# Shaping a nanobody against a HicA-family toxin

Our target was an addiction module toxin of the HicA family, the toxic half of a bacterial toxin–antitoxin pair.

Target sequence: MSSVDYSRLRSLAARRLIRALLDEGFLFVRQRGSHRRYAHPDGRRVTVPFTRSGETFAAGTLKSIIELQAKWSGEDLQRMGLL

Starting nanobody: EVQVVESGGGLVQPGGSLRLSCAASGFTDGGKNQVTAWYRQAPGNQHERVAIIFLKGSTYYPDSVKGRFTISRDNAKNTGYLQMNSLKSEDTAVYYCARIKIGFDDGTQTYYWGQGTQVTVSS

Co-folded model of the target and the binder:
């Protein structure tokens, strides 16, 4: 369970999220419309809504990406410089 | 104009070692924001990624080579390396370097491939 304050993360731009995914071992797999899929060698997969690099995400979408898909904790986010 | 060139392949006995190099040139950003990976393909097989090093230096290997292969890079020389130890006959393949350029502003990911270098492990 994450202890992350997602209100602080609502300004996180898509480019920063994608950079964090790439830094943490995810690679682009494909894009279907405005949805990009990234995959990690350990089997994790993340789908990111993406139409422009500066867009931000609804809190529920961001929580799904971070907690359910990437499986990052608040400690991971601090290490990545996102908090 | 972008070029990726592998070198260091050859014939080696089982248990031997080789070090492959992957030199890149022609990138307008000097090679910045590139992920380096090594793939191999033996005749009749699909290609297999055998090593990857990500932007911040994390590395990953499939079980078939884990513990025997080590990927590294020298950013100043824009060159990646694959150290291959304890080579086995099943490692015989053409080895390809890929440079994966990340377009963070537009989110694109572009692969640049070398021509390949043959590694043959034969007793």
């Amino acid at each position: 369970m994450s202890s992350v304050d997602y209100s602080r993360l609502r300004s996180l731009a898509a480019r920063r999220l994608i950079r964090a995914l790439l830094d943490e071992g995810f690679l682009f797999v494909r894009q279907r419309g405005s949805h990009r899929r990234y995959a990690h060698p350990d089997g994790r997969r993340v789908t990111v809504p993406f139409t422009r690099s500066g867009e931000t995400f609804a809190a529920g979408t961001l929580k799904s990406i971070i907690e359910l898909q990437a499986k990052w904790s608040g400690e991971d986010l601090q290490r990545m410089g996102l908090l | 104009e972008v070029q990726v060139v592998e070198s260091g392949g050859g014939l080696v006995q089982p248990g031997g070692s080789l070090r492959l190099s992957c030199a890149a040139s022609g990138f307008t950003d000097g090679g910045k924001n590139q992920v380096t990976a090594w793939y191999r393909q033996a005749p009749g097989n699909q290609h297999e990624r055998v090593a990857i090093i990500f932007l911040k230096g994390s590395t990953y290997y499939p079980d078939s080579v884990k513990g025997r292969f080590t990927i590294s890079r020298d950013n100043a020389k824009n060159t990646g390396y694959l150290q291959m130890n304890s080579l086995k006959s099943e490692d015989t393949a053409v080895y390809y370097c890929a440079r994966i350029k990340i377009g963070f502003d537009d989110g694109t990911q572009t692969y640049y491939w070398g021509q390949g270098t043959q590694v043959t492990v034969s007793s």

The site ran from a helix bearing Arg19, Leu22 and Asp23, across strands carrying Leu27, Phe28, Arg36 and Tyr38, to a loop at Pro41. Both chains are numbered sequentially, without an antibody scheme, and every edit was to the nanobody. All structures and binding changes were computed predictions, unconfirmed by measurement.

## Round 1: Leu55Asp and Tyr60Val

We begin in CDR2, where Leu55Asp with Tyr60Val ranked lower than the start, which remained the running best. Neither design could be placed reliably on the target, so contacts offered no explanation.

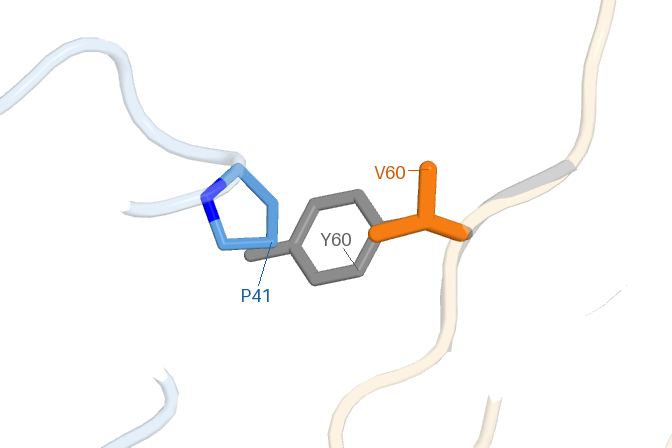
Tyr60Val near target Pro41, with the old binder laid onto the new pose, the old side chain gray, the new one orange and the target blue. The close-ups each come from a single predicted structure, whose polar contacts are dashed; the text follows the consensus of the predictions, so the two can differ.

## Round 2: Ser58Gly

Ser58Gly, also in CDR2, was predicted to be neutral and was not kept. The glycine made no lasting contact with the toxin.

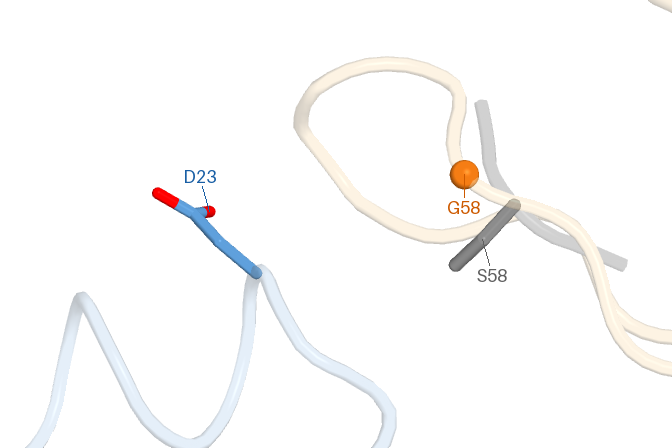
Ser58Gly, shown with target Asp23.

## Round 3: Asp105Lys

Asp105Lys reversed a charge in CDR3 and was predicted to be deleterious. With the binding geometry uncertain before and after, the cause stayed open.

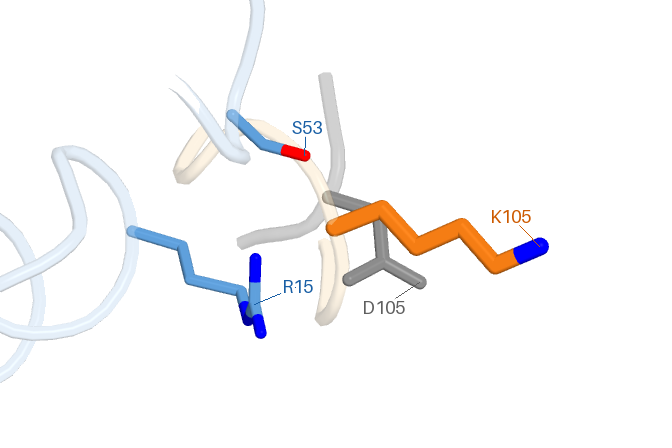
Asp105Lys, with target Arg15 and Ser53.

## Round 4: Phe104Tyr and Gly107Met

With Phe104Tyr and Gly107Met in CDR3, the modelled interaction got far stronger, and this became the running best. Now we had a well-defined complex. Tyr104 made a backbone hydrogen bond to target Arg15, while Met107 lay against target Ile18, Arg36 and Phe50 and made a backbone hydrogen bond to Arg36. Flexible, nonpolar methionine plausibly anchored the loop, though this round alone could not separate the edits.

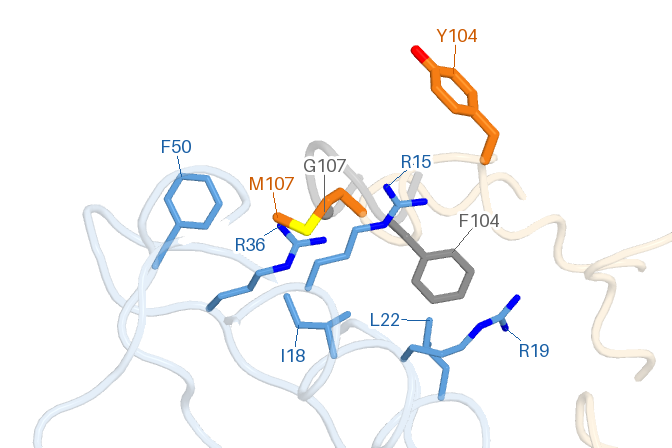
Gly107Met and Phe104Tyr among target Arg15, Ile18, Arg19, Leu22, Arg36 and Phe50.

## Round 5: Lys56His and Tyr60Phe

Back in CDR2, Lys56His with Tyr60Phe ranked far lower than the running best. Lys56 had formed a salt bridge with target Asp23; histidine, mostly uncharged, still touched it but offered a hydrogen bond instead. Either ring at position 60 rested on target Pro41. The lost charge pairing was the likelier cause, although the missing hydroxyl may have contributed.

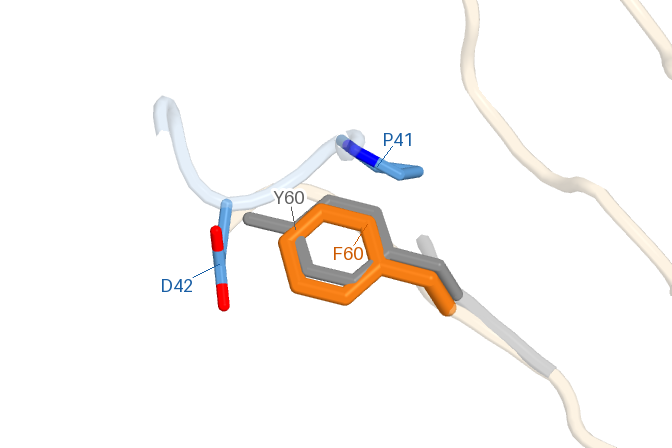
Tyr60Phe beside target Pro41 and Asp42.

## Round 6: Tyr104Phe

Tyr104Phe was predicted to be neutral, so tyrosine stayed. The hydrogen bond to target Arg15 survived, as you would expect of a backbone contact. Notice that this variant was simply the start plus Gly107Met, which pointed to methionine as the source of the gain in round 4.

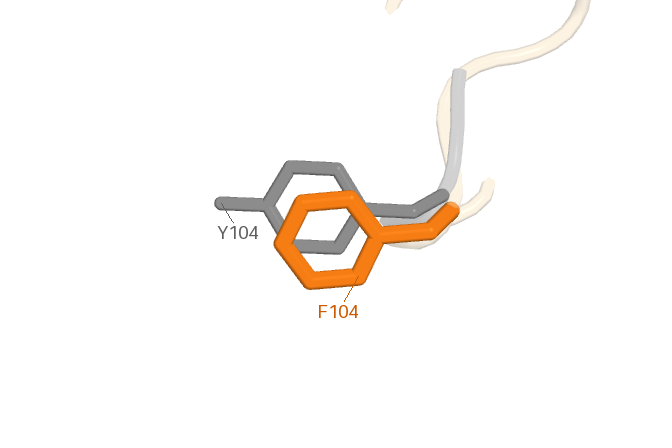
Tyr104Phe, with no target residue near enough to draw.

## Round 7: Ile52Leu, Asp105Glu and Tyr111Pro

Combining Ile52Leu in CDR2 with Asp105Glu and Tyr111Pro in CDR3 made the modelled interaction far weaker. Leu52 settled against target Leu27, which Tyr111 had grazed and Pro111 no longer held. Glu105 lacked the aspartate's backbone hydrogen bond to target Arg15, Tyr104 lost its own, and binder Asp106 lost its salt bridges to Arg15 and Arg19. Proline may have distorted the loop, but the blame could not be assigned to one edit.

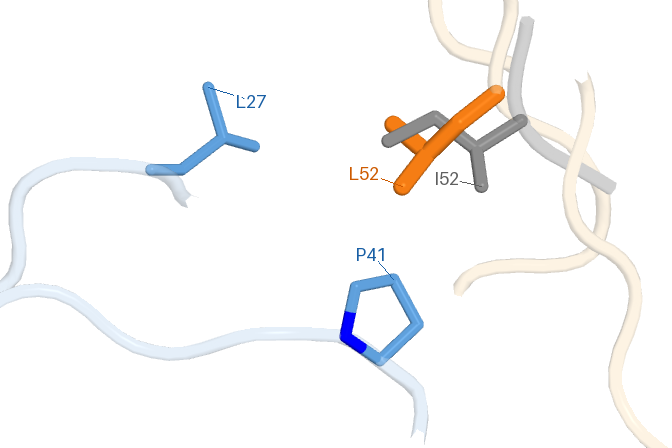
Ile52Leu, with target Leu27 and Pro41.

## Round 8: Phe54Leu

Phe54Leu, in CDR2, was predicted to be beneficial and was carried forward. Leucine kept the ring's contacts with target Gly25 and Pro41 but gave up Leu27, and the nanobody shifted. Its Ile52 closed onto Pro41, and Lys56 gained a salt bridge to target Glu24, while nearing the like-charged Arg79 and losing its packing on Asp23. Hydrogen bonds from binder Asn33 to Arg19 and Tyr104 to Arg15 also went. The smaller side chain perhaps allowed a better overall seating.

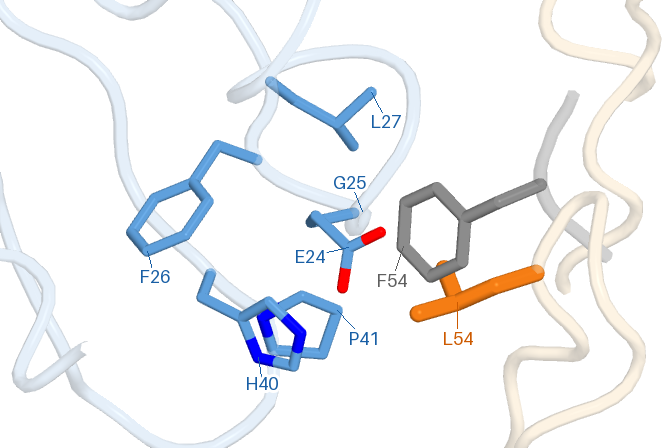
Phe54Leu among target Glu24, Gly25, Leu27 and Pro41.

## Round 9: Leu54Lys, Gly103Glu and Met107Trp

Leu54Lys, Gly103Glu and Met107Trp together ranked far lower, and no reliable complex remained. Leu54 had covered target Gly25 and Pro41, Gly103 had brushed Leu22, and Met107 had lain against Arg15, Ile18 and Phe50. New charges beside nonpolar surface, or tryptophan's rigid bulk, could each have been responsible.

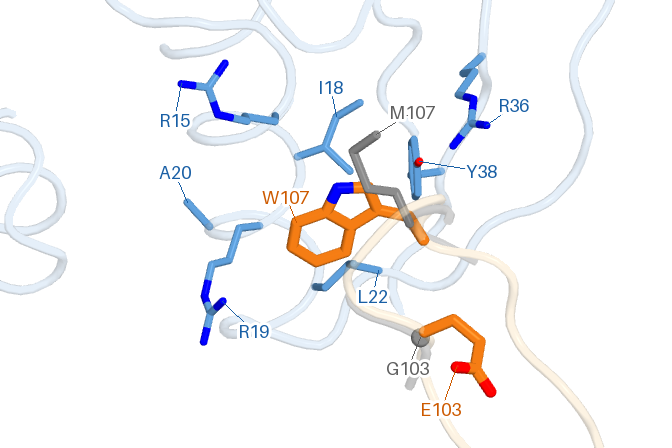
Met107Trp and Gly103Glu laid onto the earlier design's pose, near target Arg15, Ile18, Leu22 and Arg36.

## Round 10: Asp106Leu

Asp106Leu, in CDR3, weakened the modelled interaction. It traded a backbone hydrogen bond to target Arg36 for packing against Arg19 and Leu22. Other packing appeared too, but binder Lys56 lost its salt bridge to Glu24, and Ile100 left target Leu27. The added nonpolar contact apparently did not repay the rearrangement.

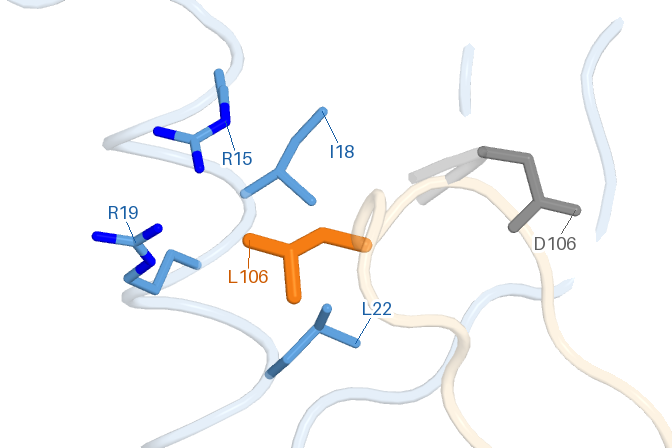
Asp106Leu with target Arg15, Ile18, Arg19 and Leu22, the old binder laid onto the new pose.

## Round 11: Tyr104Phe, Met107Gly and Thr108Phe

The CDR3 combination of Tyr104Phe, Met107Gly and Thr108Phe ranked higher and became the running best. Phe104 stayed on target Arg19 and Leu22, replaced the hydrogen bond to Asp23 with packing, and gained a backbone hydrogen bond to Arg19. Gly107 surrendered methionine's packing and its bond to Arg36, but kept the backbone hydrogen bond to target Tyr38. Where threonine had met target Phe28, Phe108 reached Arg36 as well.

Salt bridges also formed from binder Lys56 to Asp23 and from Asp105 to Arg19. The new ring may have taken over methionine's anchoring role, but the gain belonged to the combination.

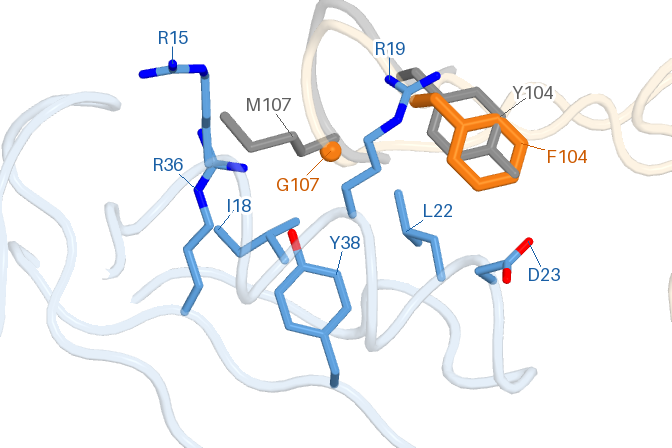
Met107Gly and Tyr104Phe, with target Arg19, Leu22, Asp23, Arg36 and Tyr38.

## Round 12: Ile102Val and Gly107Tyr

Ile102Val with Gly107Tyr was predicted to be strongly deleterious. Valine preserved isoleucine's contact with target Leu22, and tyrosine added packing against Arg15, Ile18, Phe50 and Ser53. But look elsewhere: binder Leu54 left Pro41, Phe104 left Leu22, and Lys56 lost its salt bridge to Asp23. The large ring may have levered the nanobody out of position, although valine's share was unknown.

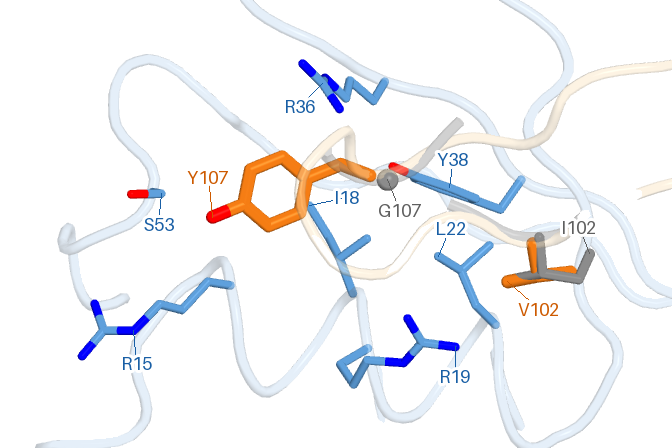
Gly107Tyr and Ile102Val, with target Arg15, Ile18, Leu22, Tyr38 and Ser53.

## Round 13: Asp106Leu

Asp106Leu, tried on this newer background, ranked about level with the running best and was not kept. Leucine only grazed target Arg36, where aspartate had made a backbone hydrogen bond. Binder Phe104 lost its bond to Arg19, and Phe108 its contact with Arg36, at no evident cost. Set beside round 10, this suggested that the edit's effect depended on its neighbours.

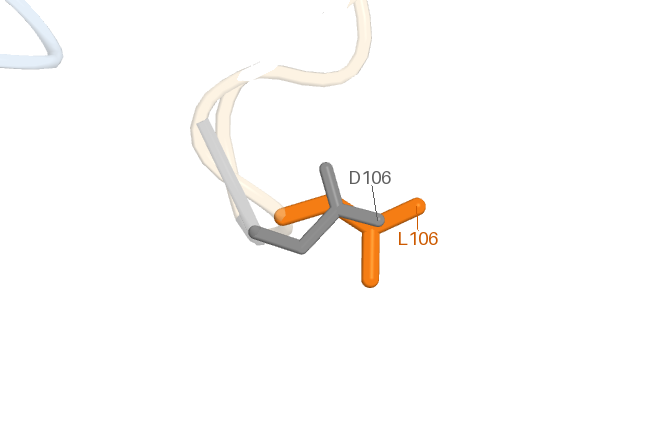
Asp106Leu, with no target residue within drawing distance.

## Round 14: Gly107Ile

With Gly107Ile alone, the modelled interaction got far weaker. Isoleucine reached target Arg15, Ile18 and Phe50 but lost the backbone hydrogen bond to Tyr38, and binder Leu54, Lys56 and Phe104 suffered the same losses as in round 12. Why, then, had methionine helped? Its unbranched chain may have fitted where stiffer shapes could not, or the earlier design may have left more room.

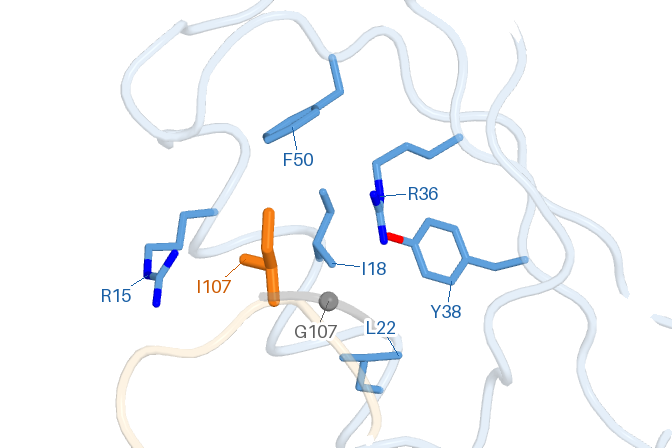
Gly107Ile among target Arg15, Ile18, Tyr38 and Phe50.

## Round 15: Ile52Lys and Phe104Ile

Ile52Lys with Phe104Ile ranked far lower, leaving the nanobody without a dependable placement. Ile52 had rested on target Pro41, and Phe104 had spanned Arg19, Leu22 and Asp23. Charging a nonpolar contact and removing a broad ring were both plausible causes.

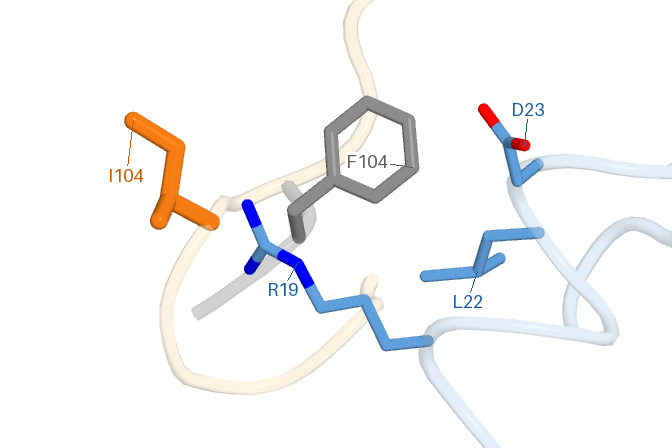
Phe104Ile laid onto the earlier design's pose, beside target Arg19, Leu22 and Asp23.

## Round 16: Phe108Gly

Phe108Gly was predicted to be deleterious. The ring had covered target Phe28 and Arg36, whereas glycine scarcely reached Phe28. Binder Lys56 also lost its salt bridge to Asp23, and Phe104 and Asp105 lost their polar links to Arg19, suggesting that the ring steadied the wider interface.

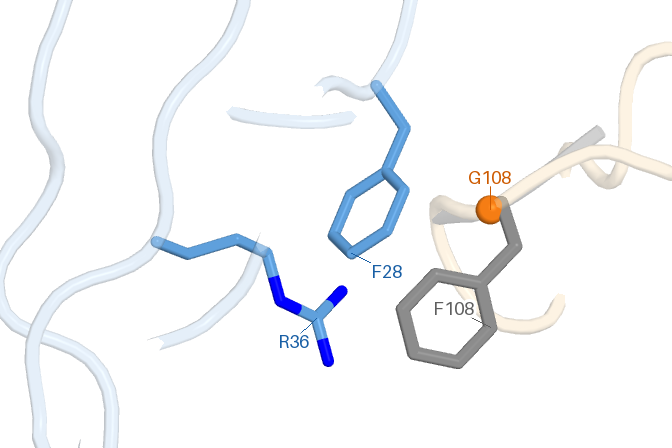
Phe108Gly beside target Phe28 and Arg36.

## Round 17: Leu54Ile, Phe104Gln and Gly107Gln

Leu54Ile, Phe104Gln and Gly107Gln left the modelled interaction far weaker. Ile54 kept target Gly25 but missed Pro41, Gln104 held none of the ring's contacts, and Gln107 merely brushed Arg36, without the bond to Tyr38. Binder Gly103 gained a backbone hydrogen bond to Arg19, but the salt bridges to Asp23 and Arg19 disappeared. Lost packing probably contributed, though no edit was isolated.

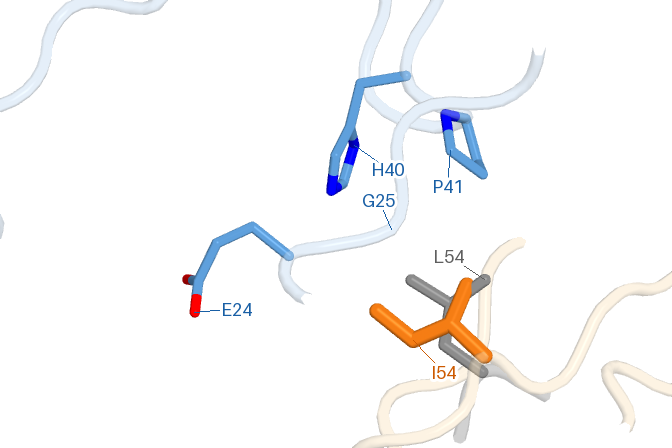
Leu54Ile, with target Glu24, Gly25, His40 and Pro41.

## The overall best and what the target wants

The best design came from round 11 and ranked far higher than the start. Positions 104 and 107 had returned to their starting residues, leaving only Phe54Leu and Thr108Phe as differences.

Final nanobody: EVQVVESGGGLVQPGGSLRLSCAASGFTDGGKNQVTAWYRQAPGNQHERVAIILLKGSTYYPDSVKGRFTISRDNAKNTGYLQMNSLKSEDTAVYYCARIKIGFDDGFQTYYWGQGTQVTVSS

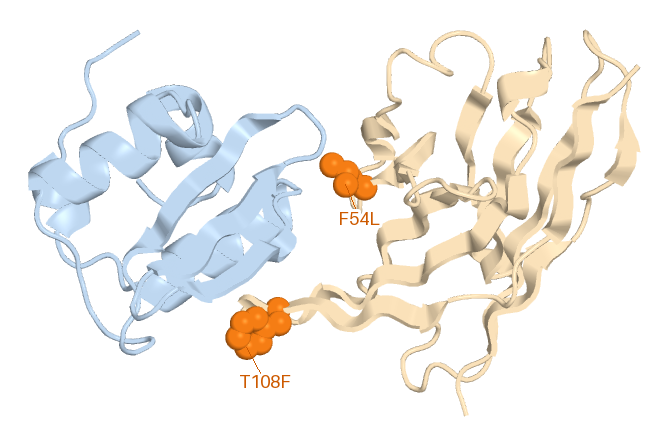
The whole final complex, with the target pale blue, the binder pale orange and the side chains that differ from the start as orange spheres.

So what should you take away? In CDR2, the predictions favored nonpolar contact around target Pro41, supplied by Ile52, Leu54 and Tyr60, with leucine preferred to phenylalanine at 54. They also appeared to favor a positive charge at 56, facing target Asp23 and Glu24, despite nearby Arg79.

In CDR3, they favored an aromatic ring at 104 against the target helix and another at 108 over target Phe28 and Arg36. Around these, Ile102 met target Leu22, Asp105 paired with Arg19, and Gln109 lay on Leu27 and Phe28, hydrogen bonding to the latter's backbone. Asp106 and Gly107 made backbone hydrogen bonds to the target strand at Arg36 and Tyr38. Methionine at 107 had helped the starting design, but the best arrangement used glycine.

The predictions disfavored isoleucine at 107 and stripping the ring from 108. Combinations that put a ring at 107, lysine at 52 or 54, or a nonaromatic residue at 104 also fared badly. Above all, they favored keeping both loops seated together over adding local packing that cost contacts elsewhere.